Designing a minibinder for FliS

The target is the flagellar export chaperone FliS from Nitrospirota.

Target sequence: MQEQELSSPDVNELNRIKTILMLYEGASNFTKIARKKMEVGDSIGRSHYIGKTSAIIRELSNSLTMDGGDISRNLRNLYDFVHGCLHKAETQNDTKALDEAEKVIEILRSAWKELSSKN

Starting binder, a 90-residue minibinder: MSAEELYLRALKALANGRYLAIAVYIVMYDEAARKGKVTEEDVEAIRRKFRKLAEEGGLSPEEAERLFEELLEKERKEYEEYFKRERKAA

Backbone model:
């Protein structure tokens, strides 16, 4: 049986890749739930799930370190953009803003999904 | 720069496990709560994953457990209020 792609000594990197993928999948799922709540006029559900999405993005932003260099700044900028979109979606009941947030989250999720499955 | 190198740098960027642990908790707790009831088995599964990440992020086992218990109390109350409000709105 062949070991995973990261079979040399860095099991911790593989575990972190999978963890980050889980977080993007969760955030994406929360935006989808929030959209369904908005579609049926459930403002309590909208606020709850947009809030959960925002919380995930906040913790990802807090987890950033200088070790990533320019990438850390780029990710922070993307997370700031997502936060702005989520704020608009919540305060203005703006489904287009929610779609913009979801699109960025899906781009990140797809990139991390590919990383977790490739050499 | 190759795509592989770019991803390795991104991985180094998202490295502080204590914050990743909180985010993991949020995702896992919601998944359990949406099933209708958060069981003791659910809590233990979340605790194991949370503690590993929090300790990798520099928390002692005691600090990780204290933070986990604080999050558990907060989320239990939040979801009780959320479902109570949802029942009223229905």
């Amino acid at each position: 049986m062949q070991e995973q792609e990261l079979s040399s000594p860095d099991v911790n990197e593989l575990n972190r890749i999978k963890t980050i993928l889980m977080l993007y999948e969760g955030a994406s799922n929360f935006t989808k739930i929030a959209r369904k709540k908005m579609e049926v006029g459930d403002s309590i559900g909208r606020s709850h799930y947009i809030g959960k999405t925002s919380a995930i993005i906040r913790e990802l932003s807090n987890s950033l370190t200088m070790d990533g260099g320019d990438i850390s700044r780029n990710l922070r900028n993307l997370y700031d953009f997502v936060h702005g979109c989520l704020h608009k979606a919540e305060t203005q009941n703006d489904t287009k803003a929610l779609d913009e947030a979801e699109k960025v989250i899906e781009i990140l999720r797809s990139a991390w999904k590919e990383l977790s499955s490739k050499n | 720069m190759s795509a592989e190198e770019l991803y390795l740098r991104a991985l180094k960027a998202l490295a502080n496990g204590r914050y990743l642990a909180i985010a993991v908790y949020i995702v896992m707790y919601d998944e359990a709560a949406r099933k209708g009831k958060v069981t003791e088995e659910d809590v233990e599964a979340i605790r194991r994953k949370f503690r590993k990440l929090a300790e990798e992020g520099g928390l002692s086992p005691e600090e990780a457990e204290r933070l986990f218990e604080e999050l558990l109390e907060k989320e239990r109350k939040e979801y009780e209020e959320y479902f109570k409000r949802e029942r009223k709105a229905a």

All structures and outcomes here are computed predictions, untested by experiment.

Problem: Are p.Leu14Met, p.Ala15Gly, p.Leu20Phe and p.Glu75Val together predicted to strengthen or weaken the starting design's binding?

Solution: Predicted to weaken it greatly. Binder loop residue Leu14 nestles among target Ile20, Leu60, Leu64, Leu75, Tyr79 and Trp112; methionine keeps only Leu60 and Leu75. Binder Phe20 trades target Arg16 for Ile20 and Leu60, while Val75 cannot form glutamate's salt bridge to target Lys52. The emptier pocket and lost charge pair are plausible causes.

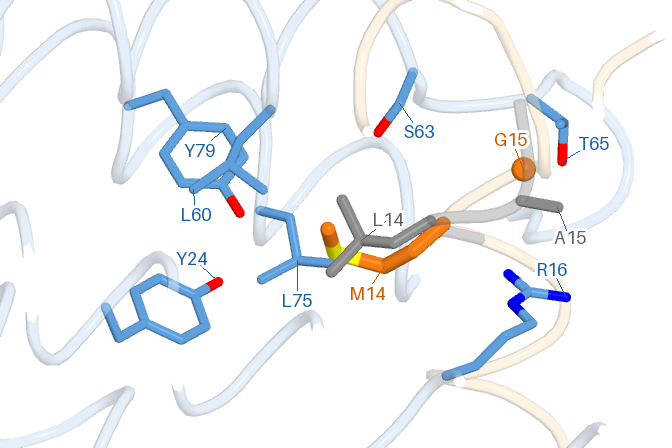
Binder p.Leu14Met and p.Ala15Gly near target Leu60, Ser63 and Leu75, with old side chains gray, new ones orange and target residues blue. Each close-up shows one of several predicted models, with close polar atoms joined by dashes; the discussion ignores those that don't recur across predictions.

Problem: With p.Tyr7Phe, p.Ala23Pro, p.Met28Glu and p.Glu56Ala, how would the binder fare against the starting design?

Solution: Likely far worse. Binder Pro23 adds contact with target Ile56, but proline lacks the backbone NH that helix 2 needs. Binder Glu28 only grazes target Met22, which methionine lay against. The binder also loses backbone hydrogen bonds to target Ser63 and Thr65, perhaps through helix distortion.

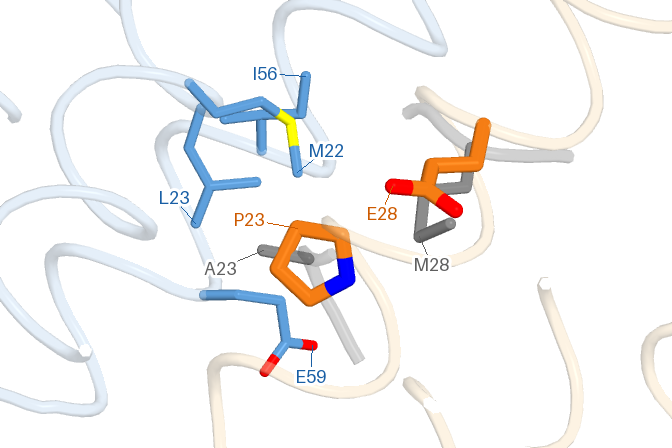
Binder p.Ala23Pro and p.Met28Glu near target Met22, Leu23, Ile56 and Glu59.

Problem: Would p.Ala3Pro, p.Arg9Lys, p.Ala15Gly and p.Glu55Ile tighten or loosen the predicted grip?

Solution: Tighten it, and all four carry forward into the best design so far. Binder positions 3 and 55 make no lasting target contact, Lys9 still meets target Ile71, and Gly15 keeps its backbone bond to target Ser63. Glycine may ease the loop's turn, but the contacts do not explain the gain.

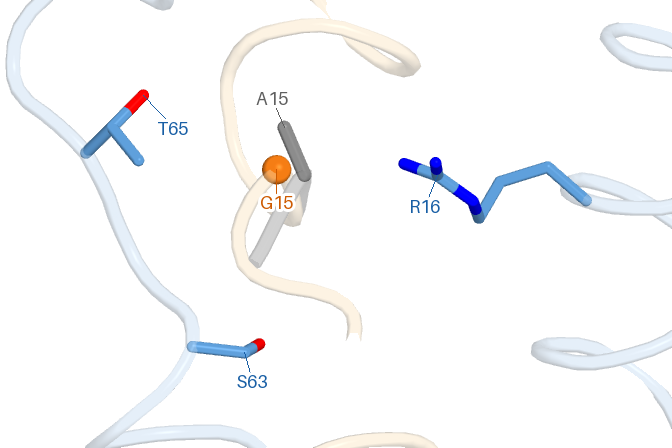
Binder p.Ala15Gly near target Arg16, Ser63 and Thr65.

Problem: With p.Gly15Tyr and p.Arg85Met, is the binder predicted to be stronger or weaker than the best design so far?

Solution: Weaker. Binder Tyr15 engages target Arg16 but gives up the backbone bond to target Ser63, and binder Leu11 loses target Glu13 and Arg16. Binder Met85 retains target Ile44, so suspicion falls on the bulky ring in the loop.

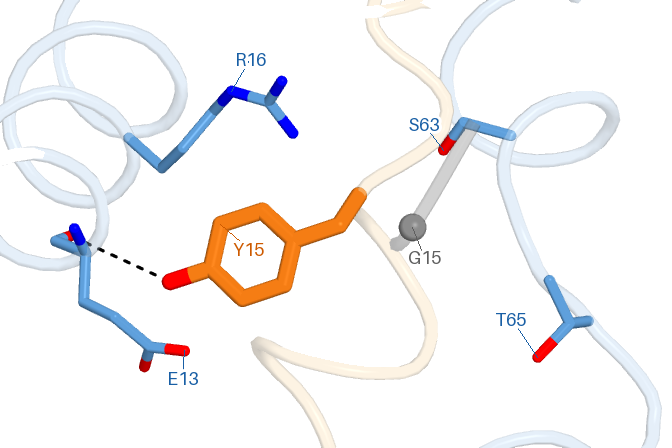
Binder p.Gly15Tyr near target Glu13, Arg16 and Ser63.

Problem: For predicted binding, are p.Leu14Tyr, p.Asp30Ala, p.Tyr79Met and p.Glu86Asp an improvement or a regression?

Solution: A large regression, with no reliable placement on the target. Previously, binder Leu14 filled the hydrophobic pocket, Asp30 hydrogen-bonded to target Tyr49, Tyr79 lay against target His48 and Lys52, and Glu86 paired with target Lys37. Burying a tyrosine hydroxyl could be costly, but no single cause is isolated.

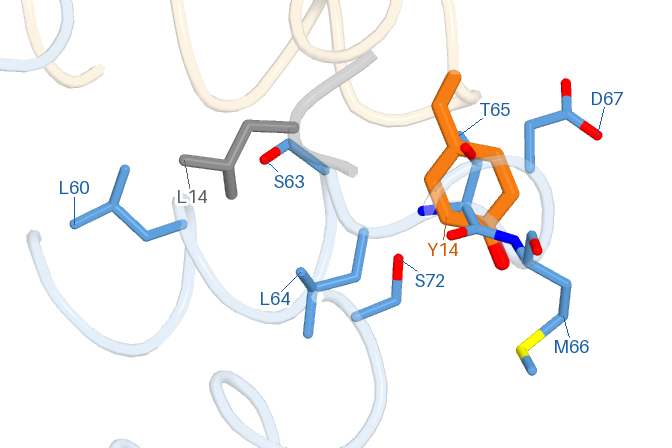
Binder p.Leu14Tyr, overlaid on the earlier pose, near target Leu60, Ser63 and Leu64.

Problem: By the computed estimate, do p.Leu6Val and p.Tyr25Leu strengthen, weaken or preserve binding?

Solution: They strengthen it, and both join the best design so far. Binder Val6, in helix 1, only brushes target Ile71, where leucine sat firmly, and position 25 has no stable target contact either way. Binder Tyr79 gains a hydrogen bond to target His48, so any benefit may be indirect.

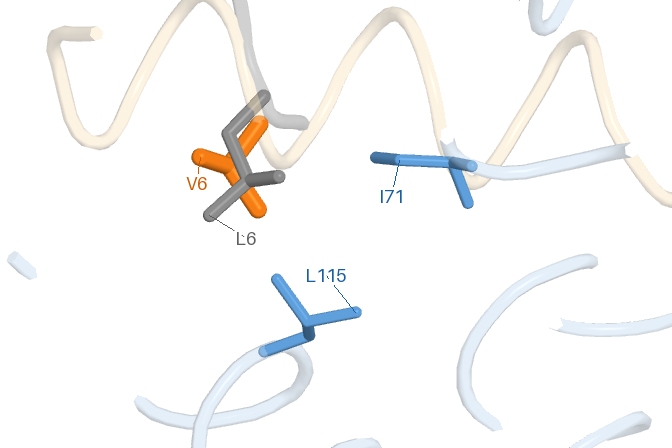
Binder p.Leu6Val near target Ile71 and Leu115.

Problem: Are p.Leu14Lys and p.Tyr79Phe predicted to strengthen or weaken binding?

Solution: Predicted to weaken it sharply. Binder Lys14 leaves the pocket and the binder shifts position, probably because a charge is costly to bury among hydrophobic side chains. In helix 4, binder Phe79 still meets target His48 and Lys52 but lacks the hydroxyl for bonding to His48.

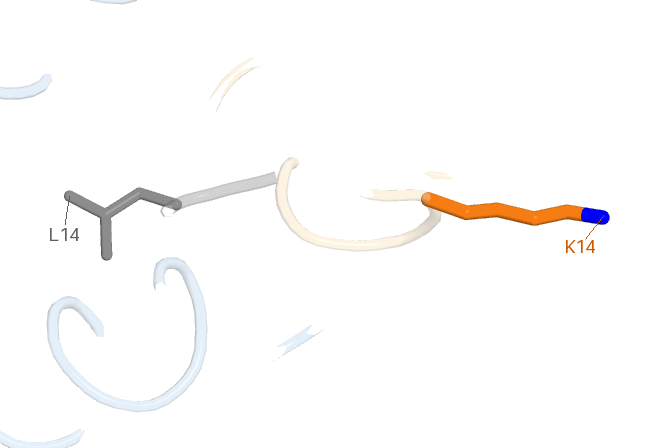
Binder p.Leu14Lys, with the old binder overlaid on the new pose and no target residue near enough to draw.

Problem: With p.Leu11Ile and p.Leu20Tyr, how would the binder fare against the best design so far?

Solution: Likely worse. Binder Ile11 loses target Arg16, and Tyr20 exchanges target Ile20 for Leu60. Meanwhile, binder Leu14 loses target Leu60, Leu64 and its backbone bond to Arg16. Phenylalanine at binder position 20 also reached target Leu60 in a weaker design, suggesting that a ring here crowds the pocket.

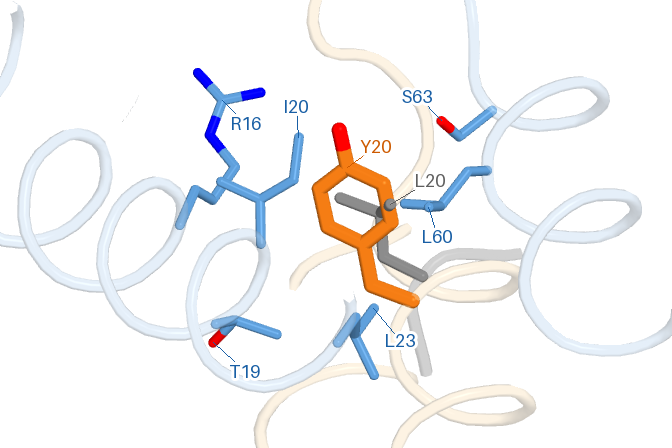
Binder p.Leu20Tyr near target Arg16, Ile20, Leu60 and Ser63.

Problem: Would p.Tyr7Phe, p.Asp30Asn, p.Arg34Gly and p.Leu53Met tighten or loosen the predicted grip?

Solution: Neither, likely, so they are not kept. Binder Phe7 holds target Ile17 and Leu115 and adds Ser116, making the hydroxyl look dispensable. Binder Asn30 bonds to target His48 instead of Tyr49, Gly34 drops target Ile33, and Met53 settles against target Thr19. Gains and losses may cancel.

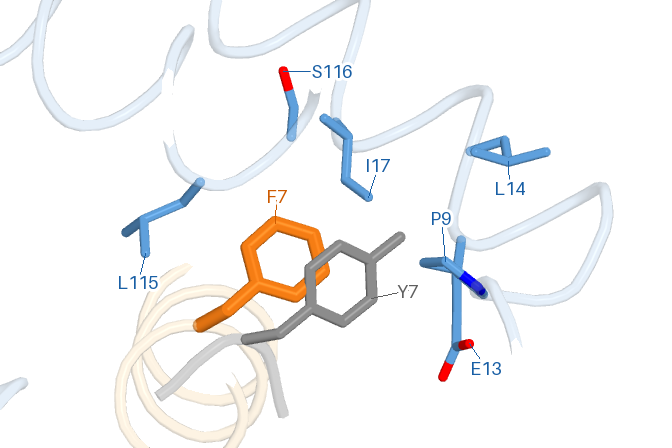
Binder p.Tyr7Phe near target Ile17, Leu115 and Ser116.

Problem: With p.Lys9Arg, p.Arg34Gly, p.Glu56Leu and p.Glu78Lys, is the binder predicted to be stronger or weaker?

Solution: Weaker. Salt bridges vanish between binder Lys9 and target Asp70, binder Glu56 and target Arg16, and binder Glu78 and target Lys52. The last substitution also puts a positive charge where an acid complemented the target. Since p.Arg34Gly appeared in a neutral design, the lost charge pairs are the likelier explanation.

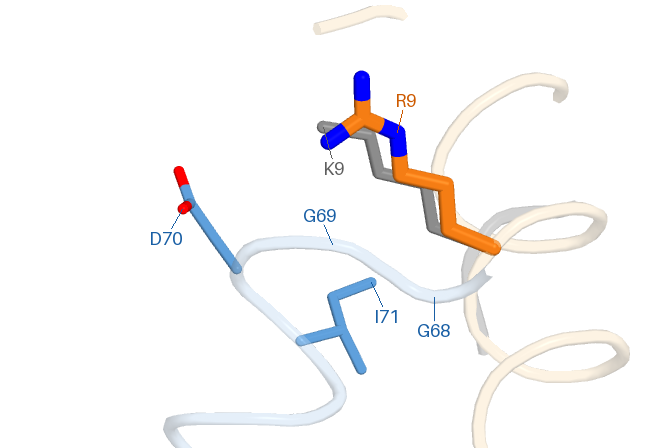
Binder p.Lys9Arg near target Asp70 and Ile71.

Problem: For predicted binding, are p.Leu11Tyr, p.Ile22Thr, p.Val27Thr and p.Tyr82Phe an improvement or a regression?

Solution: Neither; the design performs on par and is set aside. Binder Phe82 preserves contact with target Ile44, Gly45, His48 and Tyr49, suggesting that the ring matters more than the hydroxyl. Binder Thr22 keeps target Glu59, Tyr11 loses target Ile17, and Thr27 rests only lightly on target Gly26 and Ile56.

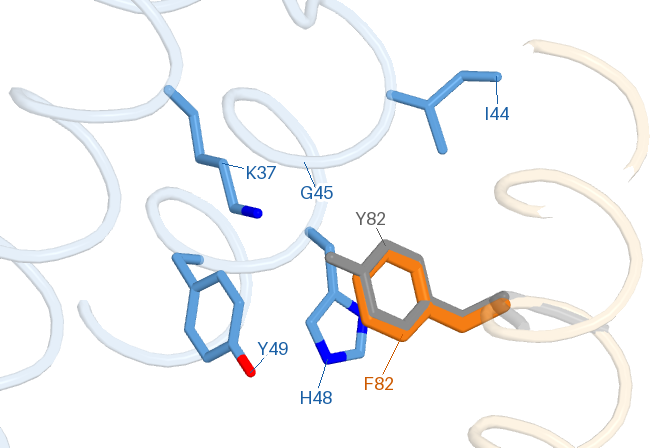
Binder p.Tyr82Phe near target Ile44, Gly45, His48 and Tyr49.

Problem: By the computed estimate, do p.Leu20Arg and p.Tyr79Leu strengthen, weaken or preserve binding?

Solution: They weaken it considerably. Binder Arg20 brings a positive charge beside target Arg16, where leucine offered uncharged packing. Binder Leu79 loses target Lys52 and the hydrogen bond to His48. Repulsion at one site and a missing ring at the other could both contribute.

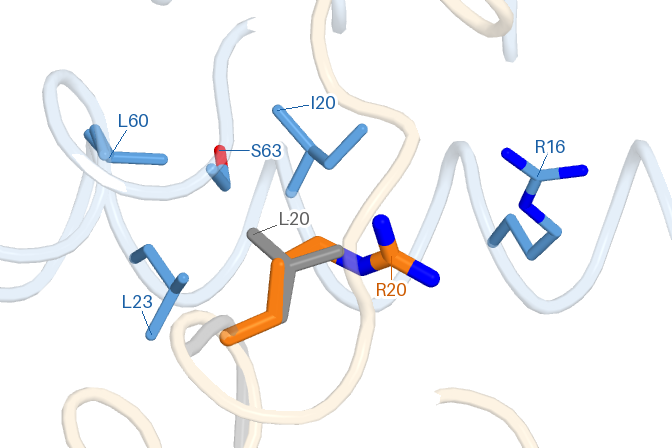
Binder p.Leu20Arg near target Arg16, Ile20 and Ser63.

Problem: Are p.Leu14Phe and p.Glu78Asp predicted to strengthen or weaken binding?

Solution: Neither; predicted binding stays about the same, and they are not adopted. Unlike methionine or lysine, binder Phe14 keeps all of leucine's pocket packing, though the backbone bond to target Arg16 goes. Binder Asp78 loses target His48 but retains the salt bridge to Lys52. Both seem to preserve the essential chemistry.

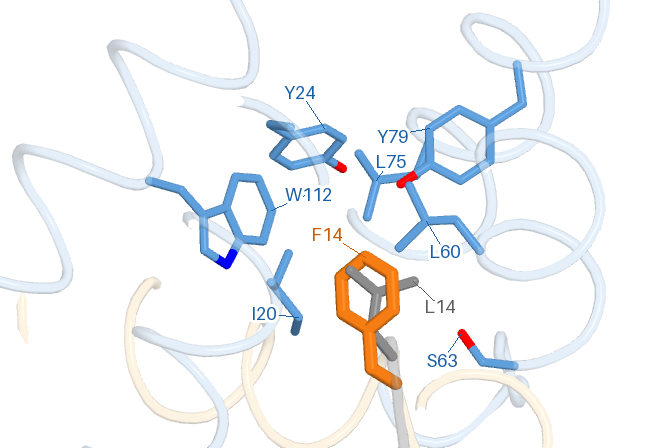
Binder p.Leu14Phe near target Ile20, Leu60, Leu75, Tyr79 and Trp112.

Problem: With p.Ile22Leu and p.Ala23Ser, how would the binder fare against the best design so far?

Solution: Likely worse. Binder Leu22 meets target Glu59 as isoleucine did. Binder Ser23 loses Glu59 but bonds to the backbone of target Ile56. That bond may not repay placing a polar group against target Leu23, although the substitutions are not tested separately.

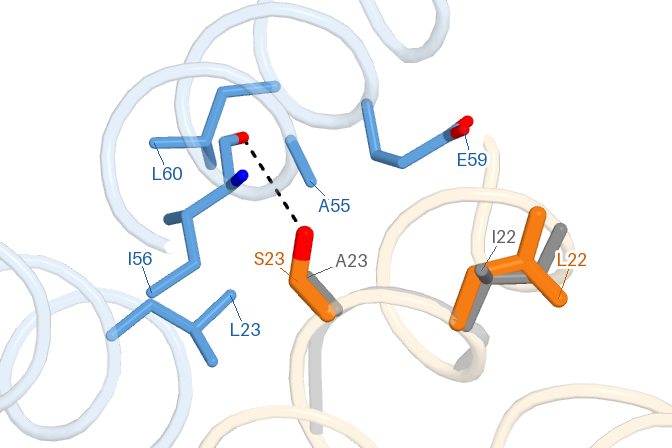
Binder p.Ile22Leu and p.Ala23Ser near target Leu23, Ile56 and Glu59.

Problem: Would p.Asp30Phe and p.Glu78Thr tighten or loosen the predicted grip?

Solution: Loosen it greatly, leaving no dependable bound position. Phenylalanine cannot reproduce binder Asp30's hydrogen bond to target Tyr49 and may be too large beside target Phe30. Threonine cannot replace binder Glu78's salt bridge to target Lys52. Either change could be responsible.

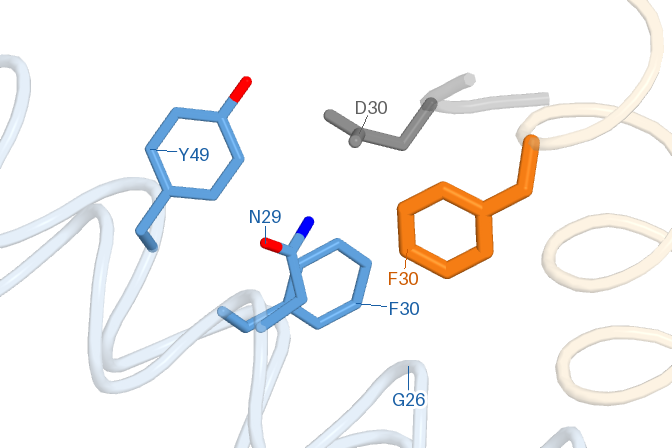
Binder p.Asp30Phe, overlaid on the earlier pose, near target Phe30 and Tyr49.

Problem: With p.Gly15Asp and p.Ile26Ser, is the binder predicted to be stronger or weaker?

Solution: Weaker, despite new polar contacts. Binder Asp15 pairs with target Arg16, but the backbone bonds from binder positions 15 and 12 to target Ser63 and Thr65 disappear. Binder Ser26 bonds to target Lys52 at the expense of hydrophobic contact with Ile56. As with Tyr15, reaching target Arg16 seems to unseat the loop.

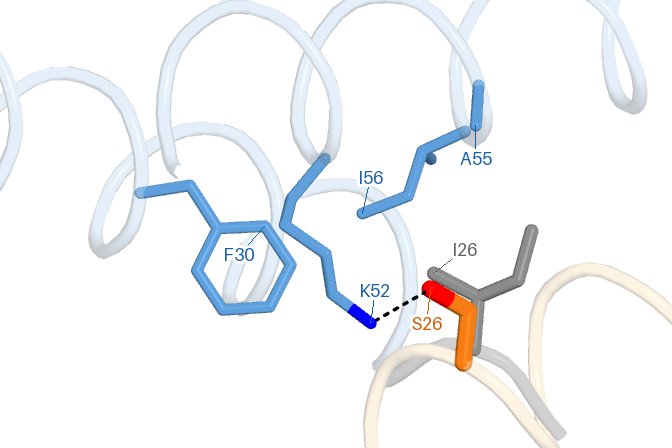
Binder p.Ile26Ser near target Phe30, Lys52 and Ile56.

Problem: For predicted binding, are p.Ala10Ser and p.Glu86Gly an improvement or a regression?

Solution: Neither, and they are left behind. Binder Ser10, still small, stays against target Trp112. Binder Gly86 gives up a salt bridge to target Lys37 but also removes a negative charge near target Asp42, so those effects may offset each other.

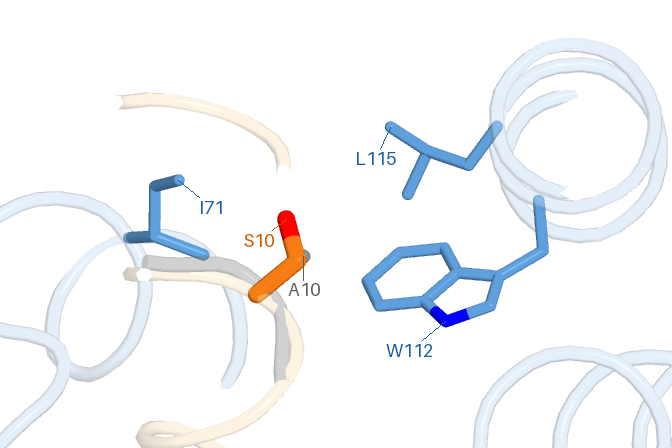
Binder p.Ala10Ser near target Ile71, Trp112 and Leu115.

Problem: By the computed estimate, do p.Leu8Arg, p.Ala23Tyr, p.Val27Leu and p.Asp30Asn strengthen, weaken or preserve binding?

Solution: They weaken it severely, and no trustworthy arrangement emerges. Binder Leu8 only skimmed target Glu13, and p.Asp30Asn was tolerated earlier. Binder Ala23 sat against target Leu23 and Glu59, and Val27 against target Gly26 and Ile56, so enlarging both may hold the helices apart.

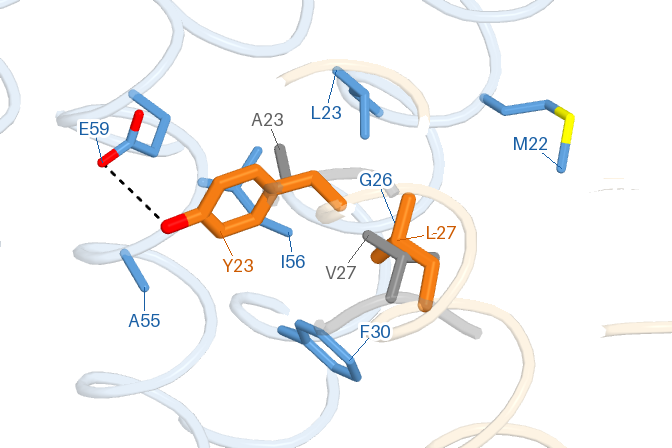
Binder p.Ala23Tyr and p.Val27Leu near target Leu23, Gly26, Ile56 and Glu59.

Problem: Are p.Ala13Lys and p.Tyr19Phe predicted to strengthen or weaken binding?

Solution: Predicted to weaken it. Binder Lys13 forms a salt bridge with target Asp67 but loses alanine's contact with target Ser72 and backbone bond to Thr65. The binder shifts, and its Ala10 leaves target Trp112. Binder Phe19 retains target Asn62 and Ser63, so the long lysine is the likelier cause.

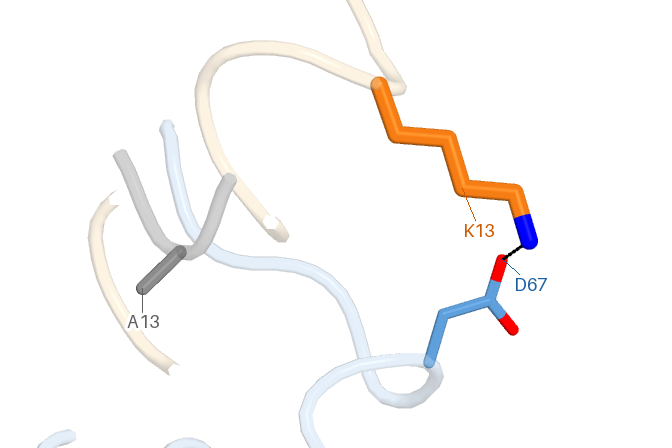
Binder p.Ala13Lys near target Asp67, with the old binder overlaid on the new pose.

The best design overall carries p.Ala3Pro, p.Leu6Val, p.Arg9Lys, p.Ala15Gly, p.Tyr25Leu and p.Glu55Ile. It is predicted to bind far better than the starting design, with a confidently modelled interface.

Final sequence: MSPEEVYLKALKALGNGRYLAIAVLIVMYDEAARKGKVTEEDVEAIRRKFRKLAIEGGLSPEEAERLFEELLEKERKEYEEYFKRERKAA

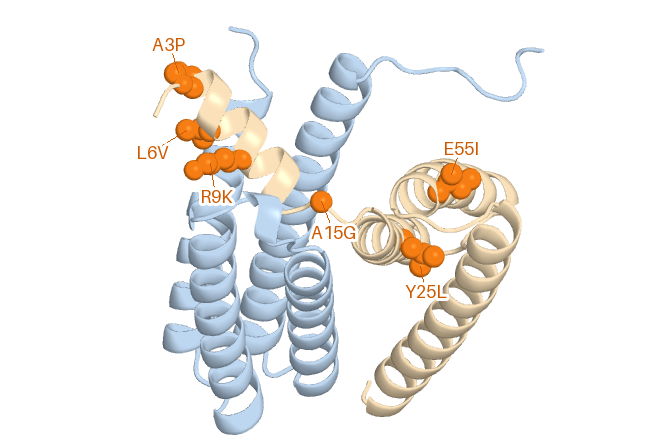
The final complex, with the target pale blue, the binder pale orange and side chains that differ from the start as orange spheres.

The predictions favor leucine or phenylalanine at binder position 14, filling the target pocket around Leu60, Leu75 and Trp112. They favor small residues beside it, Ala13 and Gly15, with backbone bonds to target Thr65 and Ser63. Along binder helix 2, they favor leucine at 20, alanine at 23, hydrophobic Ile26, a compact residue at 27 and a small polar one at 30. In helix 4, they favor acids at 75 and 78 facing target Lys52, tyrosine at 79 and an aromatic ring at 82.

Because substitutions always came in groups, these preferences are inferences. The predictions disfavor charged or polar side chains in the pocket, rings or positive charge at binder position 20, proline or bulk at 23, and new salt bridges that cost the backbone hydrogen bonds around the loop.